# Designing a minibinder for an acyl carrier protein

The target is an acyl carrier protein from Heyndrickxia. Its binding site is a mostly helical surface where acidic side chains surround a small hydrophobic patch.

Target sequence: MELMMMRETISKENIRERVRDIVLNDFDDDPSEIKDDTLFVDDLGADWIDLSELAVELSDEFDLDIEEDEINKLVSIEKATDYIYEKQRKCREHLAIKLPRILEMRKQNKARG

Starting binder, 83 residues: SSLAKLKGMNRKEKVAELEKTIQEVGKEIQKLDAKLRKIFIRKLLKLRKRAKAFKKDPKIPTEEAIKIFIELMKLMKEVIAAQ

Predicted starting complex, target first:
Amino acid sequence: MELMMMRETISKENIRERVRDIVLNDFDDDPSEIKDDTLFVDDLGADWIDLSELAVELSDEFDLDIEEDEINKLVSIEKATDYIYEKQRKCREHLAIKLPRILEMRKQNKARG
Amino acid sequence: SSLAKLKGMNRKEKVAELEKTIQEVGKEIQKLDAKLRKIFIRKLLKLRKRAKAFKKDPKIPTEEAIKIFIELMKLMKEVIAAQ
């Protein structure tokens, strides 16, 4: 189920819903008080352990590697969604560029042996 | 000892002690270089998740808090040794 969802074309709205679910589970605040533009630090009082937890959970949910120096981009549900969407889009574009070379290298390896 | 003191605490006090210990380990993790911080923060977060579950569910036996504390002390020793 989870792996199958990661293989499908993922809309930005789907990403937002999954990010929202993670955030609502992490913070004890009333769900009605957490909007997409609510700031984790300034509005919810998140500390660095809270932000690290969020980054780990988002990395695991979306099969990403969110680096420590990129955690500062995850300031709200909206910004985390934007970050994930762009990271996945860039990943798909990078693979599209490299895949023809990878397949050509595999043809060379198969011919040798 | 710190473990003996924890065993004598009531449930609410055990939760508070776990949360305090998690913060202390976190402070020591921040002293590591970036590669090691990433490794150790994942270990700490697994224990934090167990501590949050213990806090939220009164049906979980208090033995779980003792187990979490033991693992936190083990992790603290590893973090200090990696400094």

Initially, binder Q30, I41, L45 and R48 lie against the patch formed by target W48, I49 and V56, while binder lysines and arginines pair with nearby carboxylates. All structures, and all gains, losses and ties, are computed rather than measured. Every mutation is in the binder, and each variant is built from and compared with the best design so far.

## Variant 1

Problem: Do predictions suggest avoiding Q23M, R42M and K56E together?

Solution: Yes, predicted binding drops sharply, and the set is discarded. Binder R42 originally pairs with target D60, and binder K56 sits near target D28. The variant cannot be placed reliably, plausibly because it removes a salt bridge and brings negative charge toward an acidic loop.

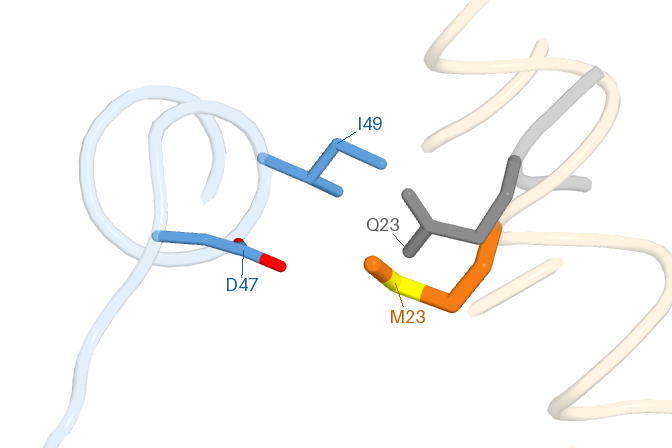
Q23M beside target D47 and I49, with the old side chain gray, the new one orange and target residues blue. Here and below, any dashes link polar atoms that lie close in one sampled model; only those that persist from model to model count as bonds in the text.

## Variant 2

Problem: If we make I22M, G26V and R42Y, do we lose predicted affinity?

Solution: Yes, computed affinity falls steeply, so the starting design stays. No dependable complex emerges. Tyrosine cannot reproduce binder R42's salt bridge to target D60, although the other mutations, near target I49 and W48, may also contribute.

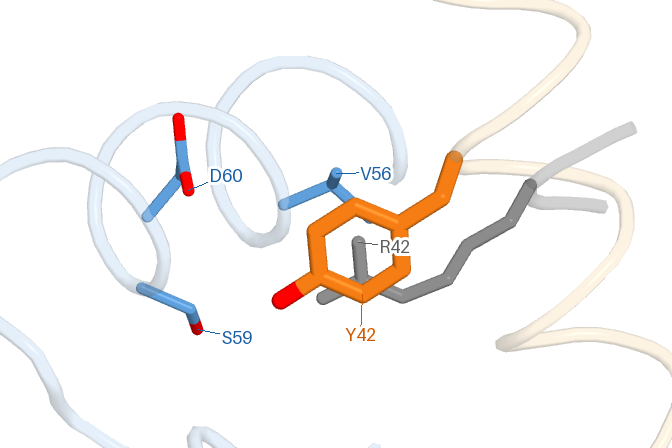
R42Y with target V56, S59 and D60.

## Variant 3

Problem: Does A34P enhance modelled binding to the target?

Solution: No, predicted binding is essentially unaltered, and the mutation is not kept. Neither residue makes a lasting target contact. Proline often disrupts helices, but appears tolerated at this point in binder helix 3.

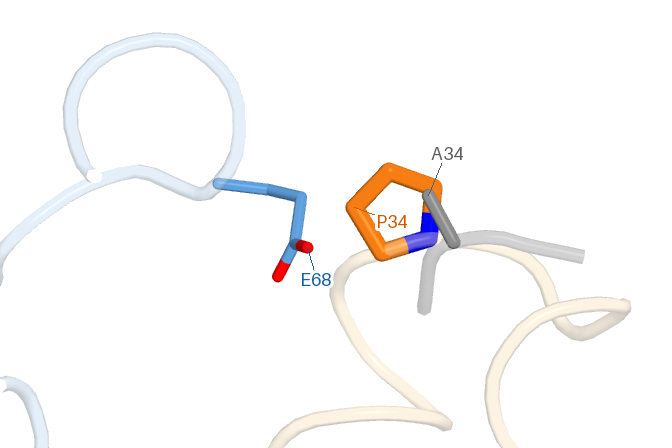
A34P with target E68.

## Variant 4

Problem: Are G26I, K27H and I41E expected to weaken binding?

Solution: Yes, the predicted loss is large, and none is retained. Binder I41 originally rests on target W48 and S52, while binder G26 and K27 graze that tryptophan. The new arrangement is uncertain, but a carboxylate probably suits this patch poorly, and isoleucine at 26 may crowd it.

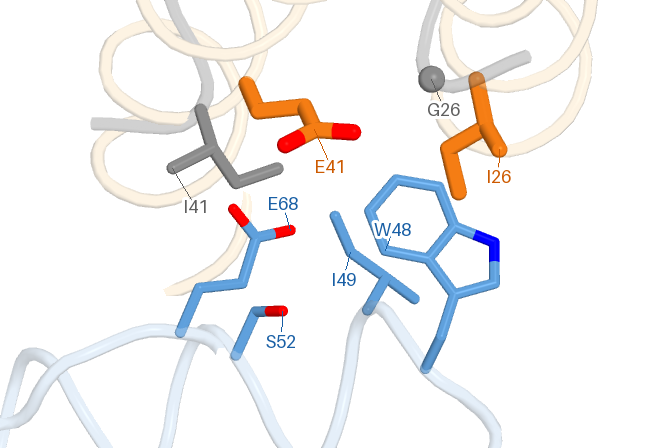
I41E and G26I with target W48, I49, S52 and E68.

## Variant 5

Problem: Should Q23I and R37K go into the affinity-maturation round?

Solution: They are optional; predicted binding seems unaffected, so the starting design stays. Binder K37 preserves arginine's salt bridge to target E68, suggesting that either positive residue serves. Binder I23 only brushes target I49, and binder Q30 gains a hydrogen bond to target W48.

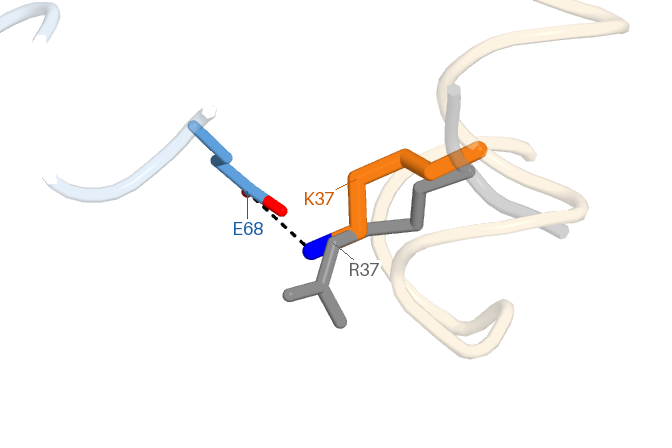
R37K with target E68.

## Variant 6

Problem: Are L45V and K56R likely to reinforce the modelled interaction?

Solution: Yes, it is predicted to strengthen, and both are carried forward. Binder V45 keeps leucine's contacts with target E53 and V56. Where lysine hardly reaches target D28, binder R56 forms a salt bridge and also hydrogen-bonds to the backbone of target N25 and D26. Binder K49 gains a salt bridge to target E57. Arginine's multiple hydrogen-bond donors offer a plausible explanation, though neither mutation is tested alone.

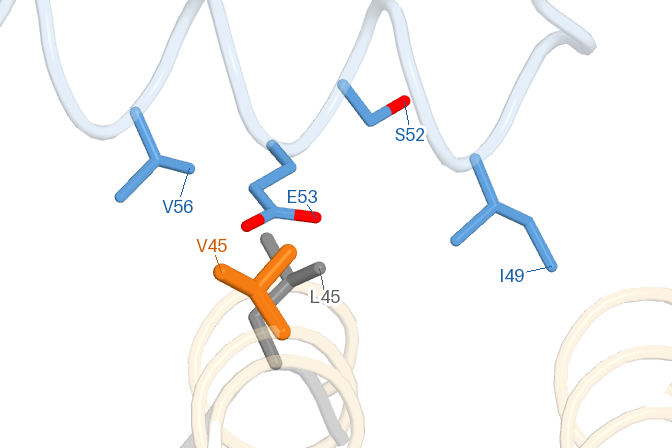
L45V with target I49, S52, E53 and V56.

## Variant 7

Problem: Should the combination G26M, Q30V and V45Y be avoided?

Solution: Yes, computed binding drops greatly, and it is set aside. The variant has no trustworthy placement. Tyrosine may be too large for binder V45's space against target E53 and V56, while the other mutations may disturb the fit around target W48.

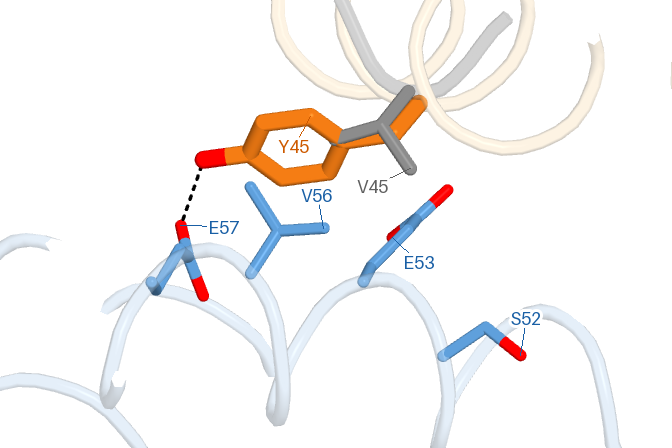
V45Y with target S52, E53, V56 and E57.

## Variant 8

Problem: If we make I41S, K49N and R56H, do we lose computed affinity?

Solution: Yes, predicted affinity falls a long way, and the set is dropped. How this variant would sit is unclear. It shrinks a hydrophobic side chain facing target W48 and replaces the positive partners of target E57 and D28; any of these could matter.

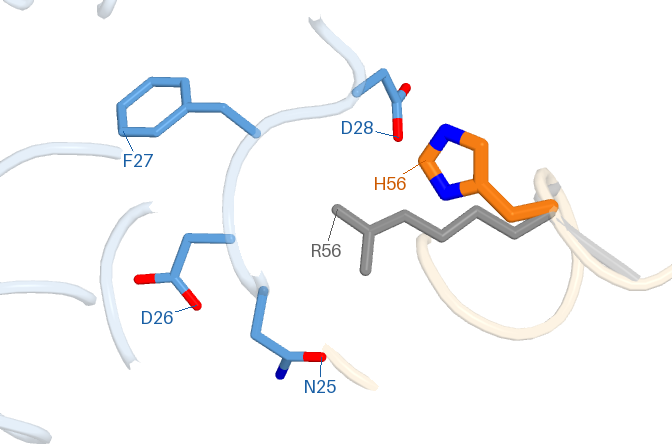
R56H, laid onto the earlier design's pose, with target N25, D26, F27 and D28.

## Variant 9

Problem: Does the K27E, K38R and R48A variant enhance predicted binding?

Solution: No, it reduces predicted binding and is not kept. Binder R38 maintains the salt bridges to target D65 and E67, and position 27 still skims target W48. Alanine at 48 loses arginine's pairing with target D47 and D50 and its contact with target I49. That is the likeliest cost, although K27E also adds negative charge near an acidic target.

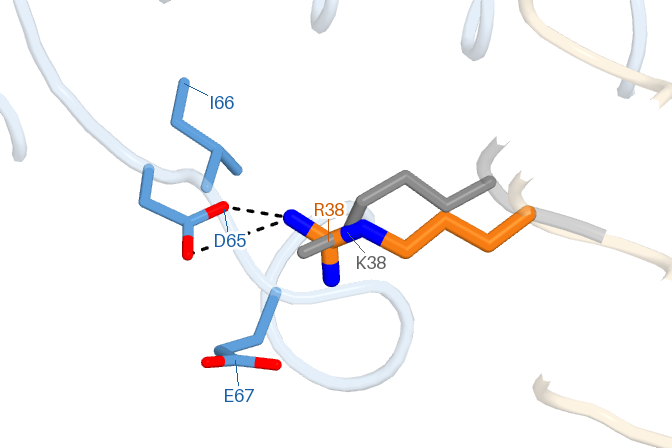
K38R with target D65, I66 and E67.

## Variant 10

Problem: Do I41M and R56A weaken modelled binding?

Solution: Yes, they are predicted to, so both are left behind. Binder M41 still lies against target W48 and S52, but binder A56 loses the links to target N25, D26 and D28. Losing that polar anchor probably matters more than the hydrophobic exchange.

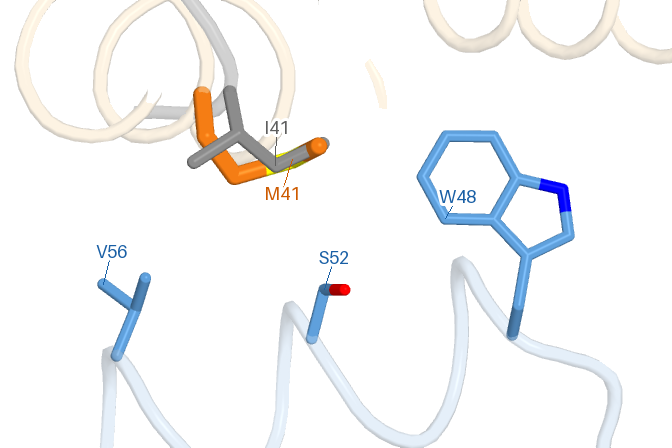
I41M with target W48, S52 and V56.

## Variant 11

Problem: Should G26A go into the affinity-maturation round?

Solution: Yes; it seems to boost predicted binding and joins the best design so far. Glycine scarcely meets target W48, whereas alanine's methyl group settles against it. Binder I41 and L44 also gain packing against target I49, and binder R48 against target D50. The methyl probably fills a small gap and may steady binder helix 2.

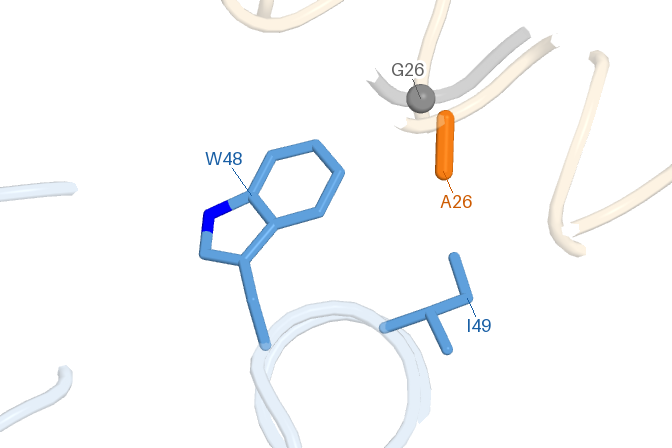
G26A with target W48 and I49.

## Variant 12

Problem: Is the computed interaction likely to be reinforced by A26G and K27A?

Solution: No, it is predicted to weaken, and the pair is rejected. Binder position 26 loses its close fit against target W48, and the other packing just gained disappears. Binder A27's glancing contact with that tryptophan and new contacts from binder K49 and K52 apparently fail to compensate.

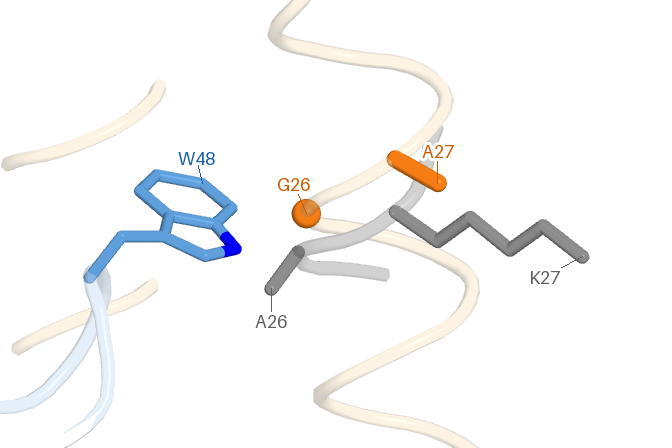
A26G and K27A with target W48.

## Variant 13

Problem: Should Q30K, L44I and R48Y together be avoided?

Solution: No, they boost predicted binding, and all are kept. Binder K30 and I44 preserve contact with target W48 and I49, respectively. Binder Y48 gives up arginine's salt bridges but lies across target I49, D50 and E53, hydrogen-bonding to D50. Nearby, binder V45 takes over from I41 against target S52. A ring bearing a hydroxyl may suit this border between hydrophobic and acidic surfaces, though its contribution is not isolated.

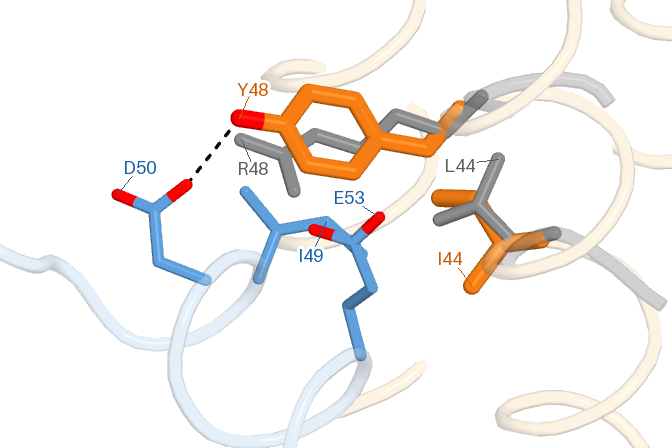
R48Y and L44I with target I49, D50 and E53.

## Variant 14

Problem: If we make S2R, V15I and K46A, do we lose predicted affinity?

Solution: No, we are predicted to gain it, and the mutations are carried forward. None of these positions touches the target consistently, before or after, so the contacts do not explain the gain.

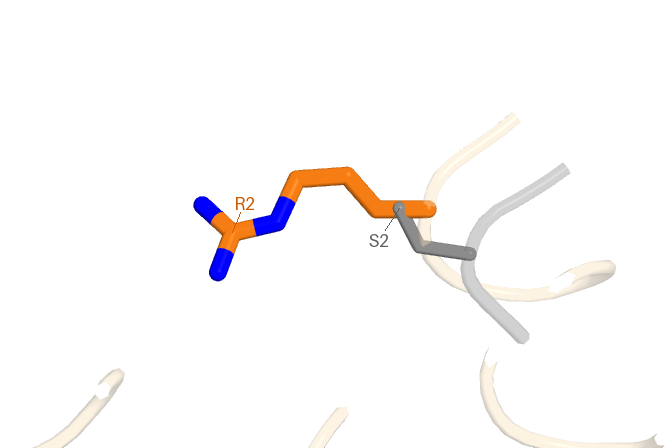
S2R, with no target residue close enough to be drawn.

## Variant 15

Problem: Does the I41Y and V45H variant enhance computed binding?

Solution: No, it greatly reduces predicted binding and is discarded. Beforehand, binder I41 meets target W48, and binder V45 nestles against target S52, E53 and V56. The variant yields no reliable complex, perhaps because larger, more polar rings cannot fit this central region.

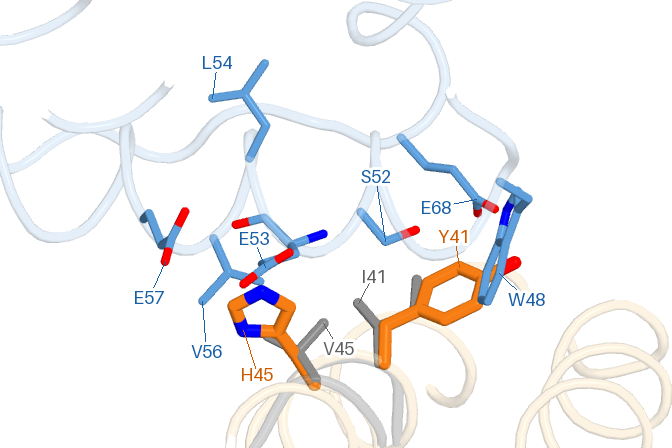
I41Y and V45H, laid onto the earlier design's pose, with target residues including W48, S52, E53 and V56.

## Variant 16

Problem: Is I44N expected to weaken binding?

Solution: Yes, predicted binding is much weaker, so isoleucine stays. Binder I44 presses against target I49, whereas asparagine makes only marginal contact. Binder I22 gains contact with that target residue, apparently without making up the loss. This single mutation suggests that position 44 needs a hydrophobic side chain.

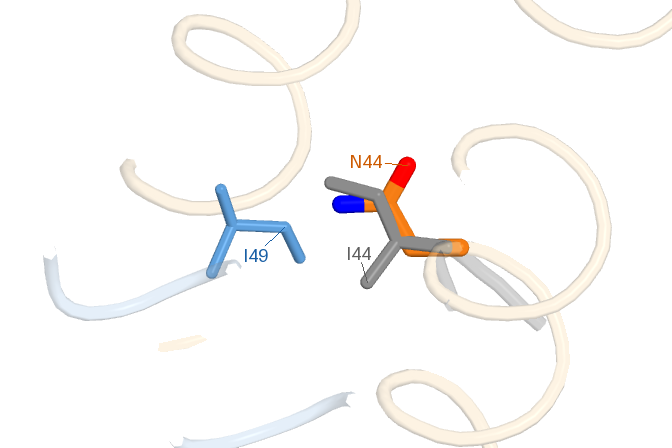
I44N with target I49.

## What the target wants from a binder

The best design overall is variant 14, which carries S2R, V15I, G26A, Q30K, L44I, L45V, K46A, R48Y and K56R. It is predicted to bind far better than the start, with a confidently modelled interface.

Final sequence: SRLAKLKGMNRKEKIAELEKTIQEVAKEIKKLDAKLRKIFIRKIVALYKRAKAFKRDPKIPTEEAIKIFIELMKLMKEVIAAQ

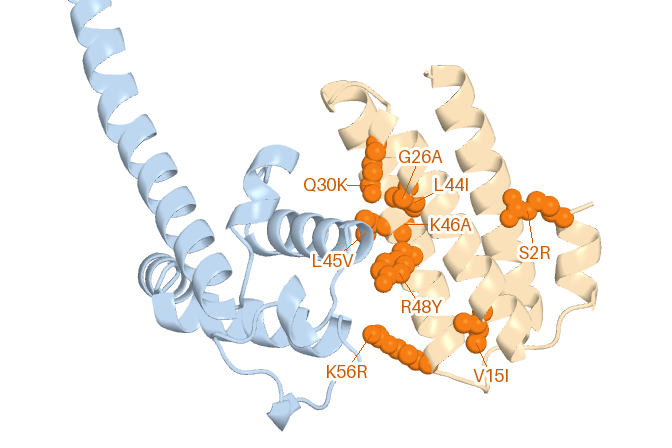
The final complex, with the target pale blue, the binder pale orange and side chains that differ from the start as orange spheres.

At the center, the predictions favor compact hydrophobic side chains: binder A26 and I41 against target W48, binder I44 against target I49, and binder V45 against target V56. Single mutations support the choices at 26 and 44; the others rest on combined changes. At the patch's edge, binder Y48 supplies both packing and a hydrogen bond.

Around this center, the predictions favor positive residues. Binder R37, K38, R42, K49 and K52 pair with target E68, D65/E67, D60, E57 and E53, respectively, while binder R56 holds target D28 and the neighboring backbone.

The predictions argue against glycine at binder position 26 and asparagine at 44. They also disfavor combinations that put bulky residues at 26, rings at 45 or polar residues at 41, or that remove the positive charge at 42 or 56.